# A nanobody against an anti-sigma factor antagonist

The target is an anti-sigma factor antagonist from Synechococcus sp. PCC 7502.

Target sequence: MITKCLELLQLSKKVVIFKPNGRLDAESYAQIRTEAMAIANTNPDILVVDLENIAFVDSRGLGLLITLLKLMRSREGQLVLCSVRQEVQALLELTNTDRLFEISEHYPSNLN

Starting nanobody, numbered sequentially along the chain: EVQLVESGGGLVQAGGSLRLSCVASGITLEDHIAAWYRQPPGNERDWVATIFGGRTAYADSVKGRFTVSRDNAKNTLYLQMNSLEPEDTATYYCWDGNNNIWGQGTLVTVSS

This is the structural model for those sequences.
Amino acid sequence: MITKCLELLQLSKKVVIFKPNGRLDAESYAQIRTEAMAIANTNPDILVVDLENIAFVDSRGLGLLITLLKLMRSREGQLVLCSVRQEVQALLELTNTDRLFEISEHYPSNLN
Amino acid sequence: EVQLVESGGGLVQAGGSLRLSCVASGITLEDHIAAWYRQPPGNERDWVATIFGGRTAYADSVKGRFTVSRDNAKNTLYLQMNSLEPEDTATYYCWDGNNNIWGQGTLVTVSS
């Protein structure tokens, strides 16, 4: 439900939404990583990674998500994944990384 | 050099079974994230099942009817498909998630 993503937004907190396009794979990884790291370095309180426009996530894409999680935690921030499709959810569960991420399956299309 | 080759597709009546094979060459599938996807005629490619290590996950539409497995000695990924329905008609693709490599696909047609 939209409410889960909206419940992460608080008026006193800096929330940034990163909505990459393409693939979290070897071809797109370097550019997406560069953009993601630049956003994380603005030190948001909550970084929302919206995976709606990501076709699929391979092992390098998973590695990037883990890197972002560690970076956000090191700065006492939060990483939230939104628009996690069934195959990405399965990947997280099979690799035992699902417990590391806060995942919301619902989020309004106009939330940027 | 590096190839995934699917086989075992064909025409089958509703309620029937097929076993698909995906033989890898030039890479070793052991310990890789490996998956089956399918593309129904005129539609987008849909996730079917993923295997990683000894663990498996399935799309809701196939759970209980399909089983993904791997024979490391033969470097082969399998998809056992039981209780087939016309909606299972698609070209089935094997995917290596560590190298982001796809096979060329094998067509499965389920007639009523």

All structures and binding effects described here are computed predictions, and none comes from a laboratory measurement.

## CDR3 and the target's loops

What does N100R, in the nanobody's CDR3, do to the starting design, our first baseline? Predicted affinity falls sharply. N100 hydrogen-bonds to target D25, whereas arginine loses that bond and lies against target A26, D58 and R60. The nearby aspartates might seem to invite a positive charge, but the long side chain ends up close to R60, and its bulk and like charge probably both count against it.

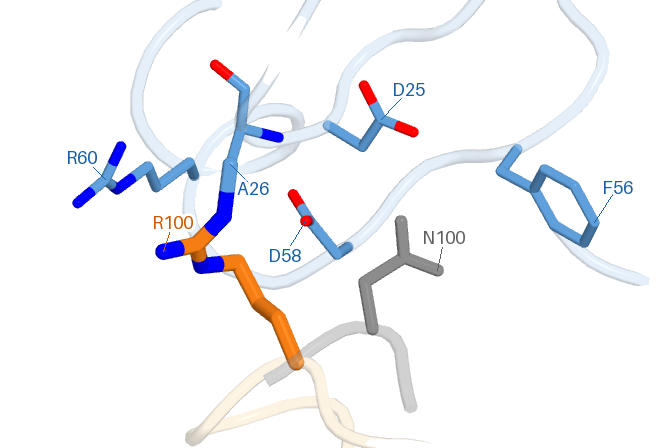
N100R is shown with the old side chain in gray, the new one in orange, and target D25, A26, F56, D58 and R60 in blue. Only one of the repeated predictions is pictured each time, with dashes for its possible hydrogen bonds; the description keeps to bonds found in a majority of the models.

## CDR2 and the surface around target L94

How does the CDR2 mutation R55F fare? It brings a steep fall in predicted affinity. The nanobody's R55 rests against target L94 and hydrogen-bonds to target N96 and the backbone of E93 and L94. Phenylalanine has no side-chain donors to replace those bonds, and the variant finds no reliable placement on the target.

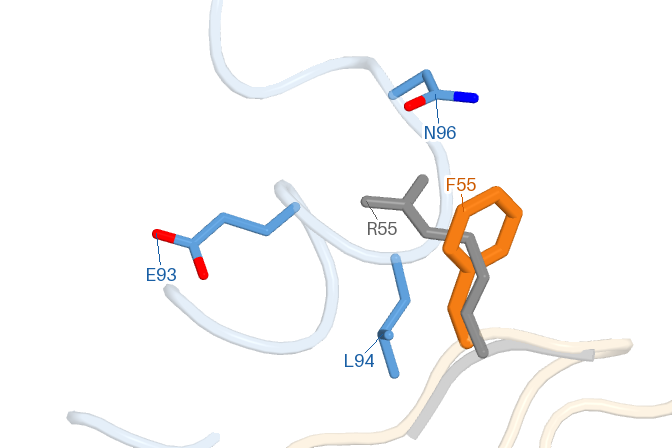
R55F is laid onto the baseline pose beside target E93, L94 and N96.

And R55G, which removes the side chain altogether? Predicted affinity again falls a long way. Glycine can supply neither arginine's hydrogen bonds nor its contact with target L94, and the binding mode becomes uncertain. A bulky ring therefore seems unlikely to be the whole problem at this position.

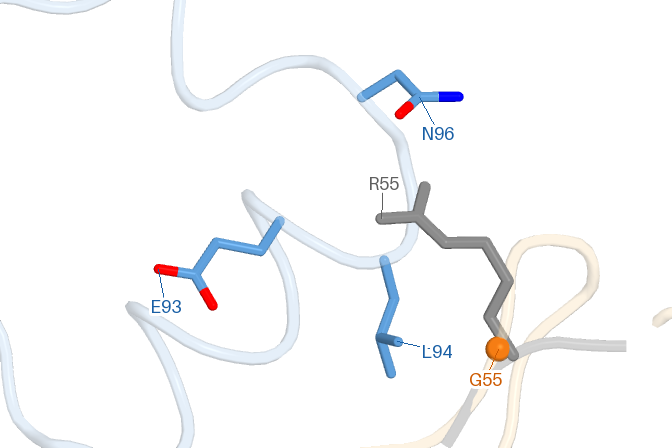
R55G is superimposed on the baseline pose near target E93, L94 and N96.

What about A59S, farther along CDR2? Predicted affinity holds about level. The nanobody's A59 only grazes target Q86, and serine does the same. The added hydroxyl gains no hydrogen bond to the target, so the baseline stays as it is.

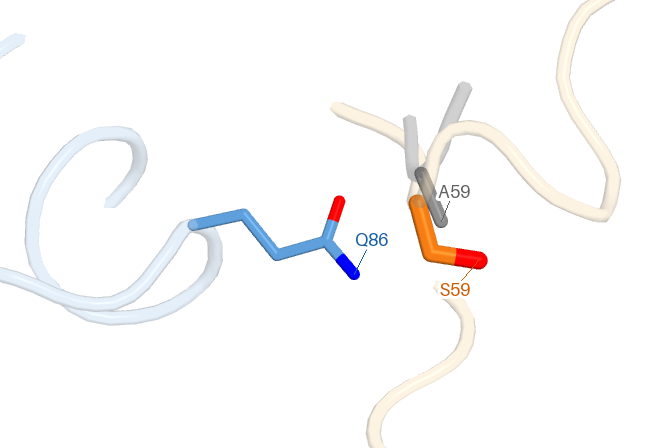
A59S is shown next to target Q86.

Where does R55Y take the design? Far down in predicted affinity, with no dependable model of the complex. Tyrosine does carry a donor, but a hydroxyl on a rigid ring is probably a poor substitute for arginine's flexible chain and broad guanidinium group, which together engage target E93, L94 and N96.

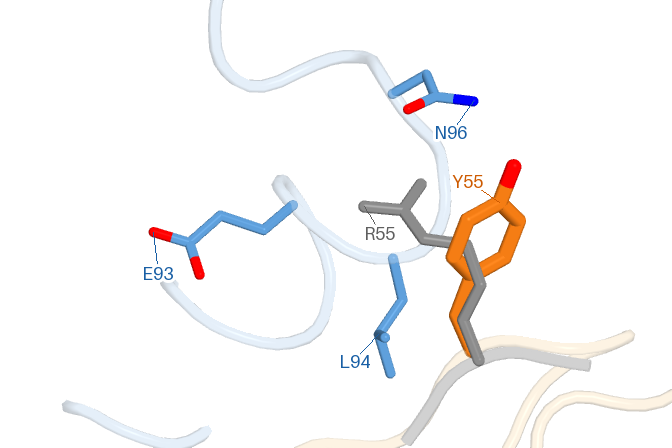
R55Y is overlaid on the baseline pose with target E93, L94 and N96.

How does an aliphatic side chain do here, in R55I? Predicted affinity falls heavily, and the nanobody's position is left unresolved. Isoleucine could in principle touch target L94, as arginine does, but it cannot donate to the backbone there or to N96. Hydrophobic character alone appears insufficient.

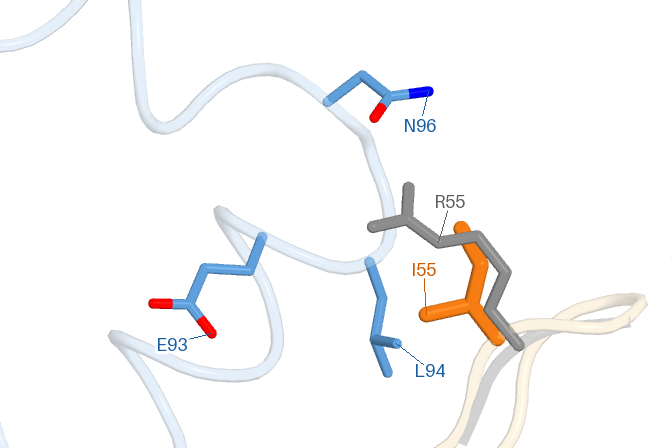
R55I is placed in the baseline pose alongside target E93, L94 and N96.

What follows from A57G, which takes a methyl group out of CDR2? Predicted affinity falls, though less severely than with the R55 mutations. The nanobody's A57 sits against target L94, while glycine hardly reaches it. That small hydrophobic contact seems to be worth keeping, and glycine may also loosen the backbone.

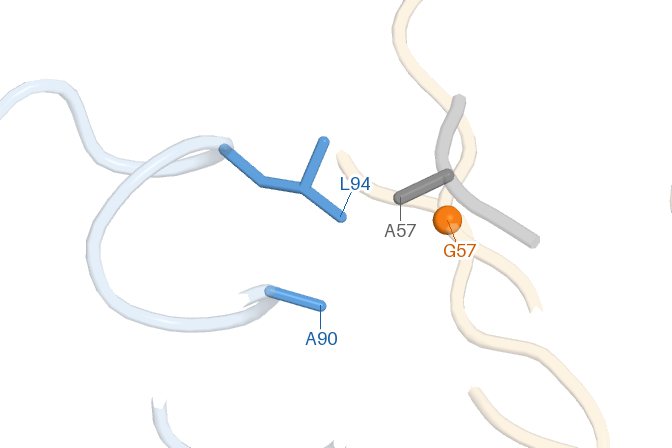
A57G is shown with target A90 and L94.

## Across CDR3 and CDR2

Back in CDR3, what happens with N100S? Predicted affinity rises, and this variant becomes the baseline. Asparagine's hydrogen bond to target D25 is gone, and the shorter serine settles against target D58. Losing a hydrogen bond need not be costly: a compact polar residue may simply fit this charged surface more comfortably.

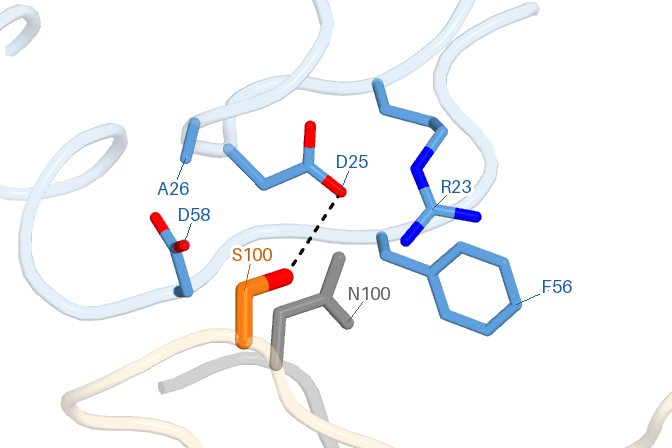
N100S is shown among target R23, D25, A26, F56 and D58.

With S100 in place, what is the effect of G54D in CDR2? Predicted affinity is essentially unchanged. Neither glycine nor aspartate keeps up any contact with the target, which probably explains why a new charge is tolerated right beside the nanobody's R55. The mutation is not carried forward.

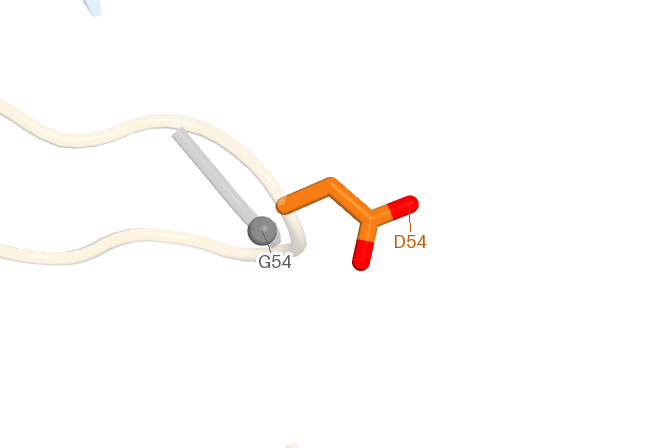
G54D is shown alone, with no target residue close enough to draw.

What does a large side chain do at CDR2 position 57, in A57Y? The fall in predicted affinity is large. Alanine fits against target L94, but the tyrosine variant cannot be positioned with confidence. Taken with the glycine result, this suggests a tight space, with room for a methyl group and too little for an aromatic ring.

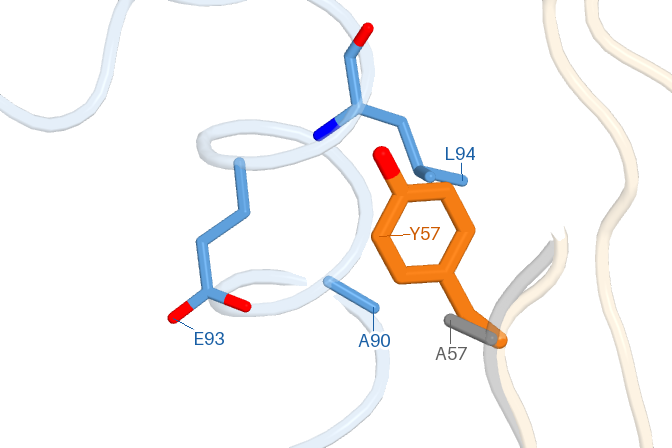
A57Y is laid onto the baseline pose near target A90, E93 and L94.

How about F52D, also in CDR2? Predicted affinity falls far below the baseline. The nanobody's F52 covers target L94 and T95, and with aspartate no convincing complex emerges. A short, charged side chain probably leaves this largely nonpolar patch uncovered, and burying a carboxylate against it would be costly.

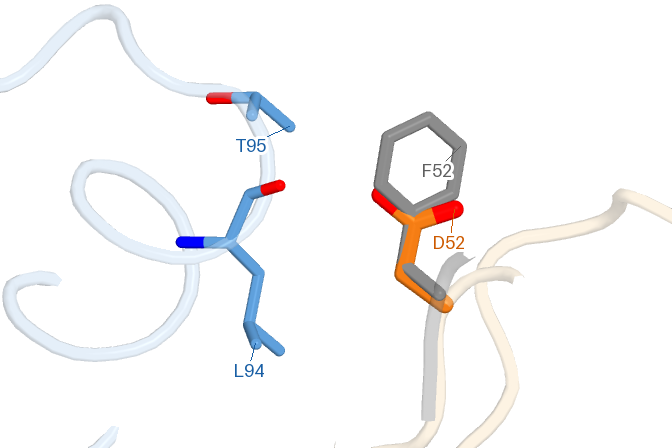
F52D is shown beside target L94 and T95.

What comes of N98L in CDR3? Predicted affinity falls. Asparagine and leucine both just brush target S59, so the contacts do not explain the loss. An effect on the loop's own shape is possible, but remains a guess.

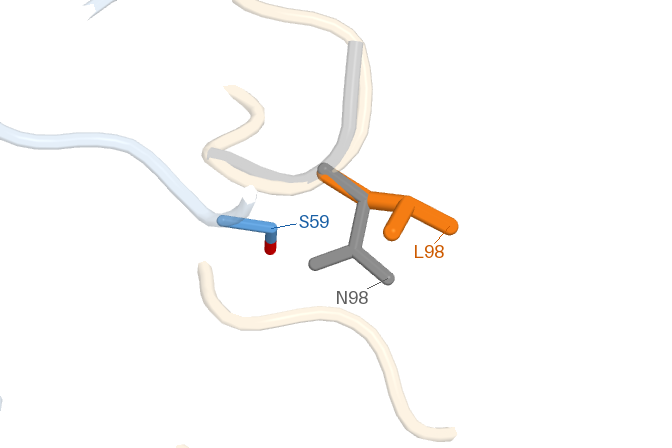
N98L is shown with target S59.

What does R55I do now that the baseline carries S100? Once more, predicted affinity falls steeply. In this baseline, R55 still leans on target L94 and hydrogen-bonds to N96 and the backbone of E93, whereas isoleucine leaves the binding mode unsettled. The gain in CDR3 apparently does not free the nanobody from its reliance on this arginine.

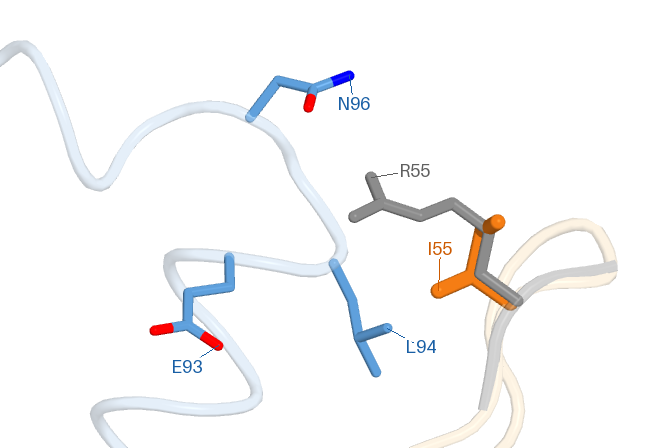
R55I, in the S100 background, is overlaid on the baseline pose with target E93, L94 and N96.

And if the CDR3 serine becomes leucine, in S100L? Predicted affinity takes a large fall. Serine tucks against target D58, while the leucine variant has no trustworthy placement. A bulky, nonpolar side chain is probably a poor match for a site bordered by the target's aspartates and arginines.

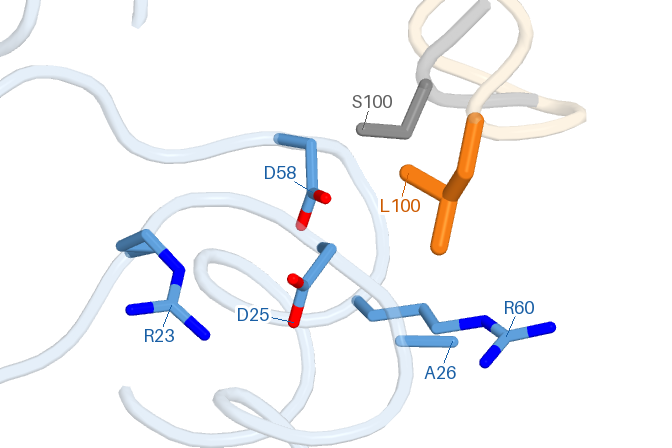
S100L is shown among target R23, D25, A26, D58 and R60.

What does reversing a CDR2 charge do, in R55E? It sends predicted affinity sharply down, and the modelled complex becomes unreliable. Arginine donates hydrogen bonds to target N96 and the E93 backbone, and backbone carbonyls need a donor that a charged glutamate cannot provide. Missing donors could thus account for the loss as they do for the other replacements here.

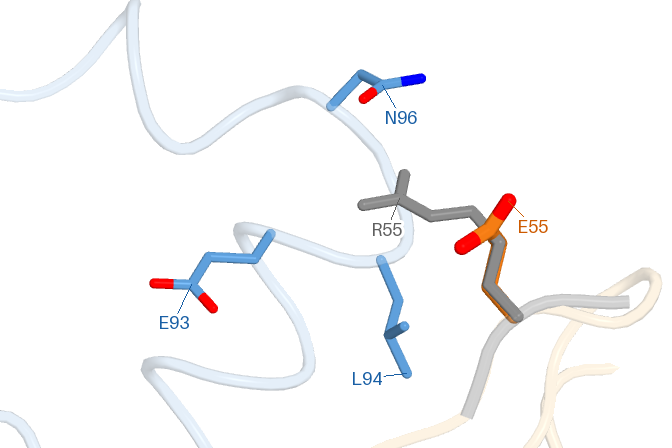
R55E is superimposed on the baseline pose beside target E93, L94 and N96.

## CDR3 along target D58 and S59

How does the aromatic mutation N98Y compare with the baseline? Predicted affinity falls. For all its size, tyrosine only skims target S59, just as asparagine does. As with leucine, extra nonpolar surface finds no new partner, and the contacts give no clear reason for the decline.

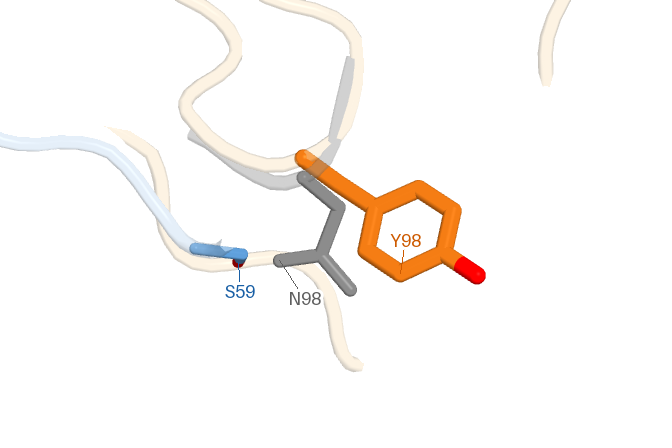
N98Y is shown next to target S59.

What about a negative charge in CDR3, with S100E? Predicted affinity falls markedly. Glutamate keeps serine's contact with target D58 but brings its own carboxylate close to that aspartate, where repulsion is likely. Arginine, leucine and glutamate all do badly at this position, which suggests that it needs a small, uncharged, polar residue.

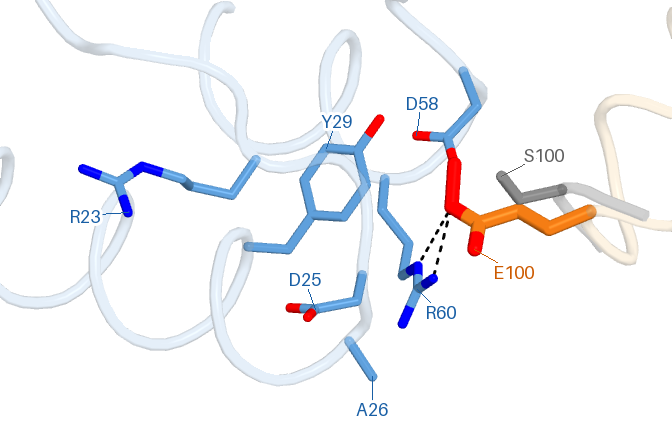
S100E is shown with target R23, D25, A26, Y29, D58 and R60.

What happens when CDR3 gains a side chain through G97L? Predicted affinity rises, making this variant the new baseline. The nanobody's G97 forms a backbone-to-backbone hydrogen bond with target S59. Leucine keeps it, adds further hydrogen bonding to S59, and packs against target D58 and L91. The nanobody's W95 also gains contact with target F56. Leucine probably fills space that glycine leaves empty, helping to seat the loop.

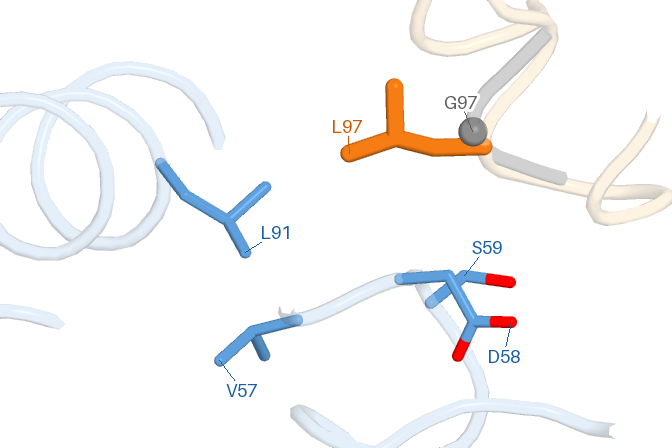
G97L is shown with target V57, D58, S59 and L91.

## The interface as a whole

The best design overall carries G97L+N100S. Its predicted affinity is far above that of the starting nanobody, and its interface is modelled with confidence.

Final nanobody sequence: EVQLVESGGGLVQAGGSLRLSCVASGITLEDHIAAWYRQPPGNERDWVATIFGGRTAYADSVKGRFTVSRDNAKNTLYLQMNSLEPEDTATYYCWDLNNSIWGQGTLVTVSS

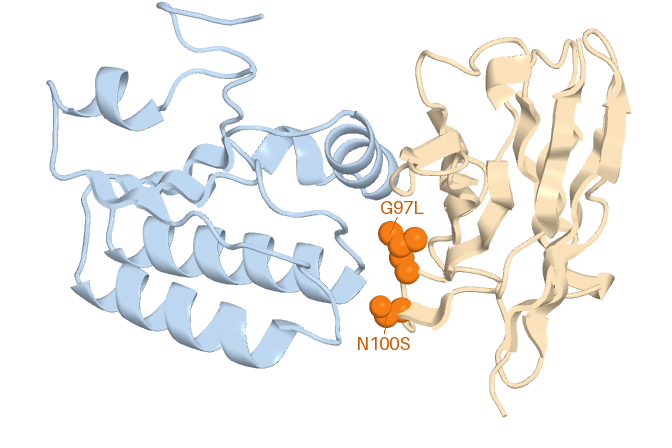
The final complex is shown with the target in pale blue, the nanobody in pale orange, and the side chains that differ from the start as orange spheres.

So what does this target want from a binder? Around target L94, the predictions favor leaving CDR2 as it is: an arginine at 55 to donate hydrogen bonds to N96 and the nearby backbone, a phenylalanine at 52 to cover L94 and T95, and an alanine at 57, where both glycine and tyrosine lose ground.

In CDR3, they favor a leucine at 97, which reaches target L91 while preserving the backbone bond to S59. Position 100 does best with a small polar residue, and its serine hydrogen-bonds to target D58 in the final model.

Other nanobody residues complete the modelled interface, although no variant tests them. Y37, R45, W95 and W102 surround target F56, while I33 meets L91 and T50 meets L94. W47 lies across target Q86, E87 and A90, and the nanobody's D60 hydrogen-bonds to Q86.

The predictions argue against replacing R55, putting an acid at 52, placing long or charged side chains at 100, or exchanging N98 for leucine or tyrosine. Nanobody positions 54 and 59 tolerate the mutations tried but gain nothing from them.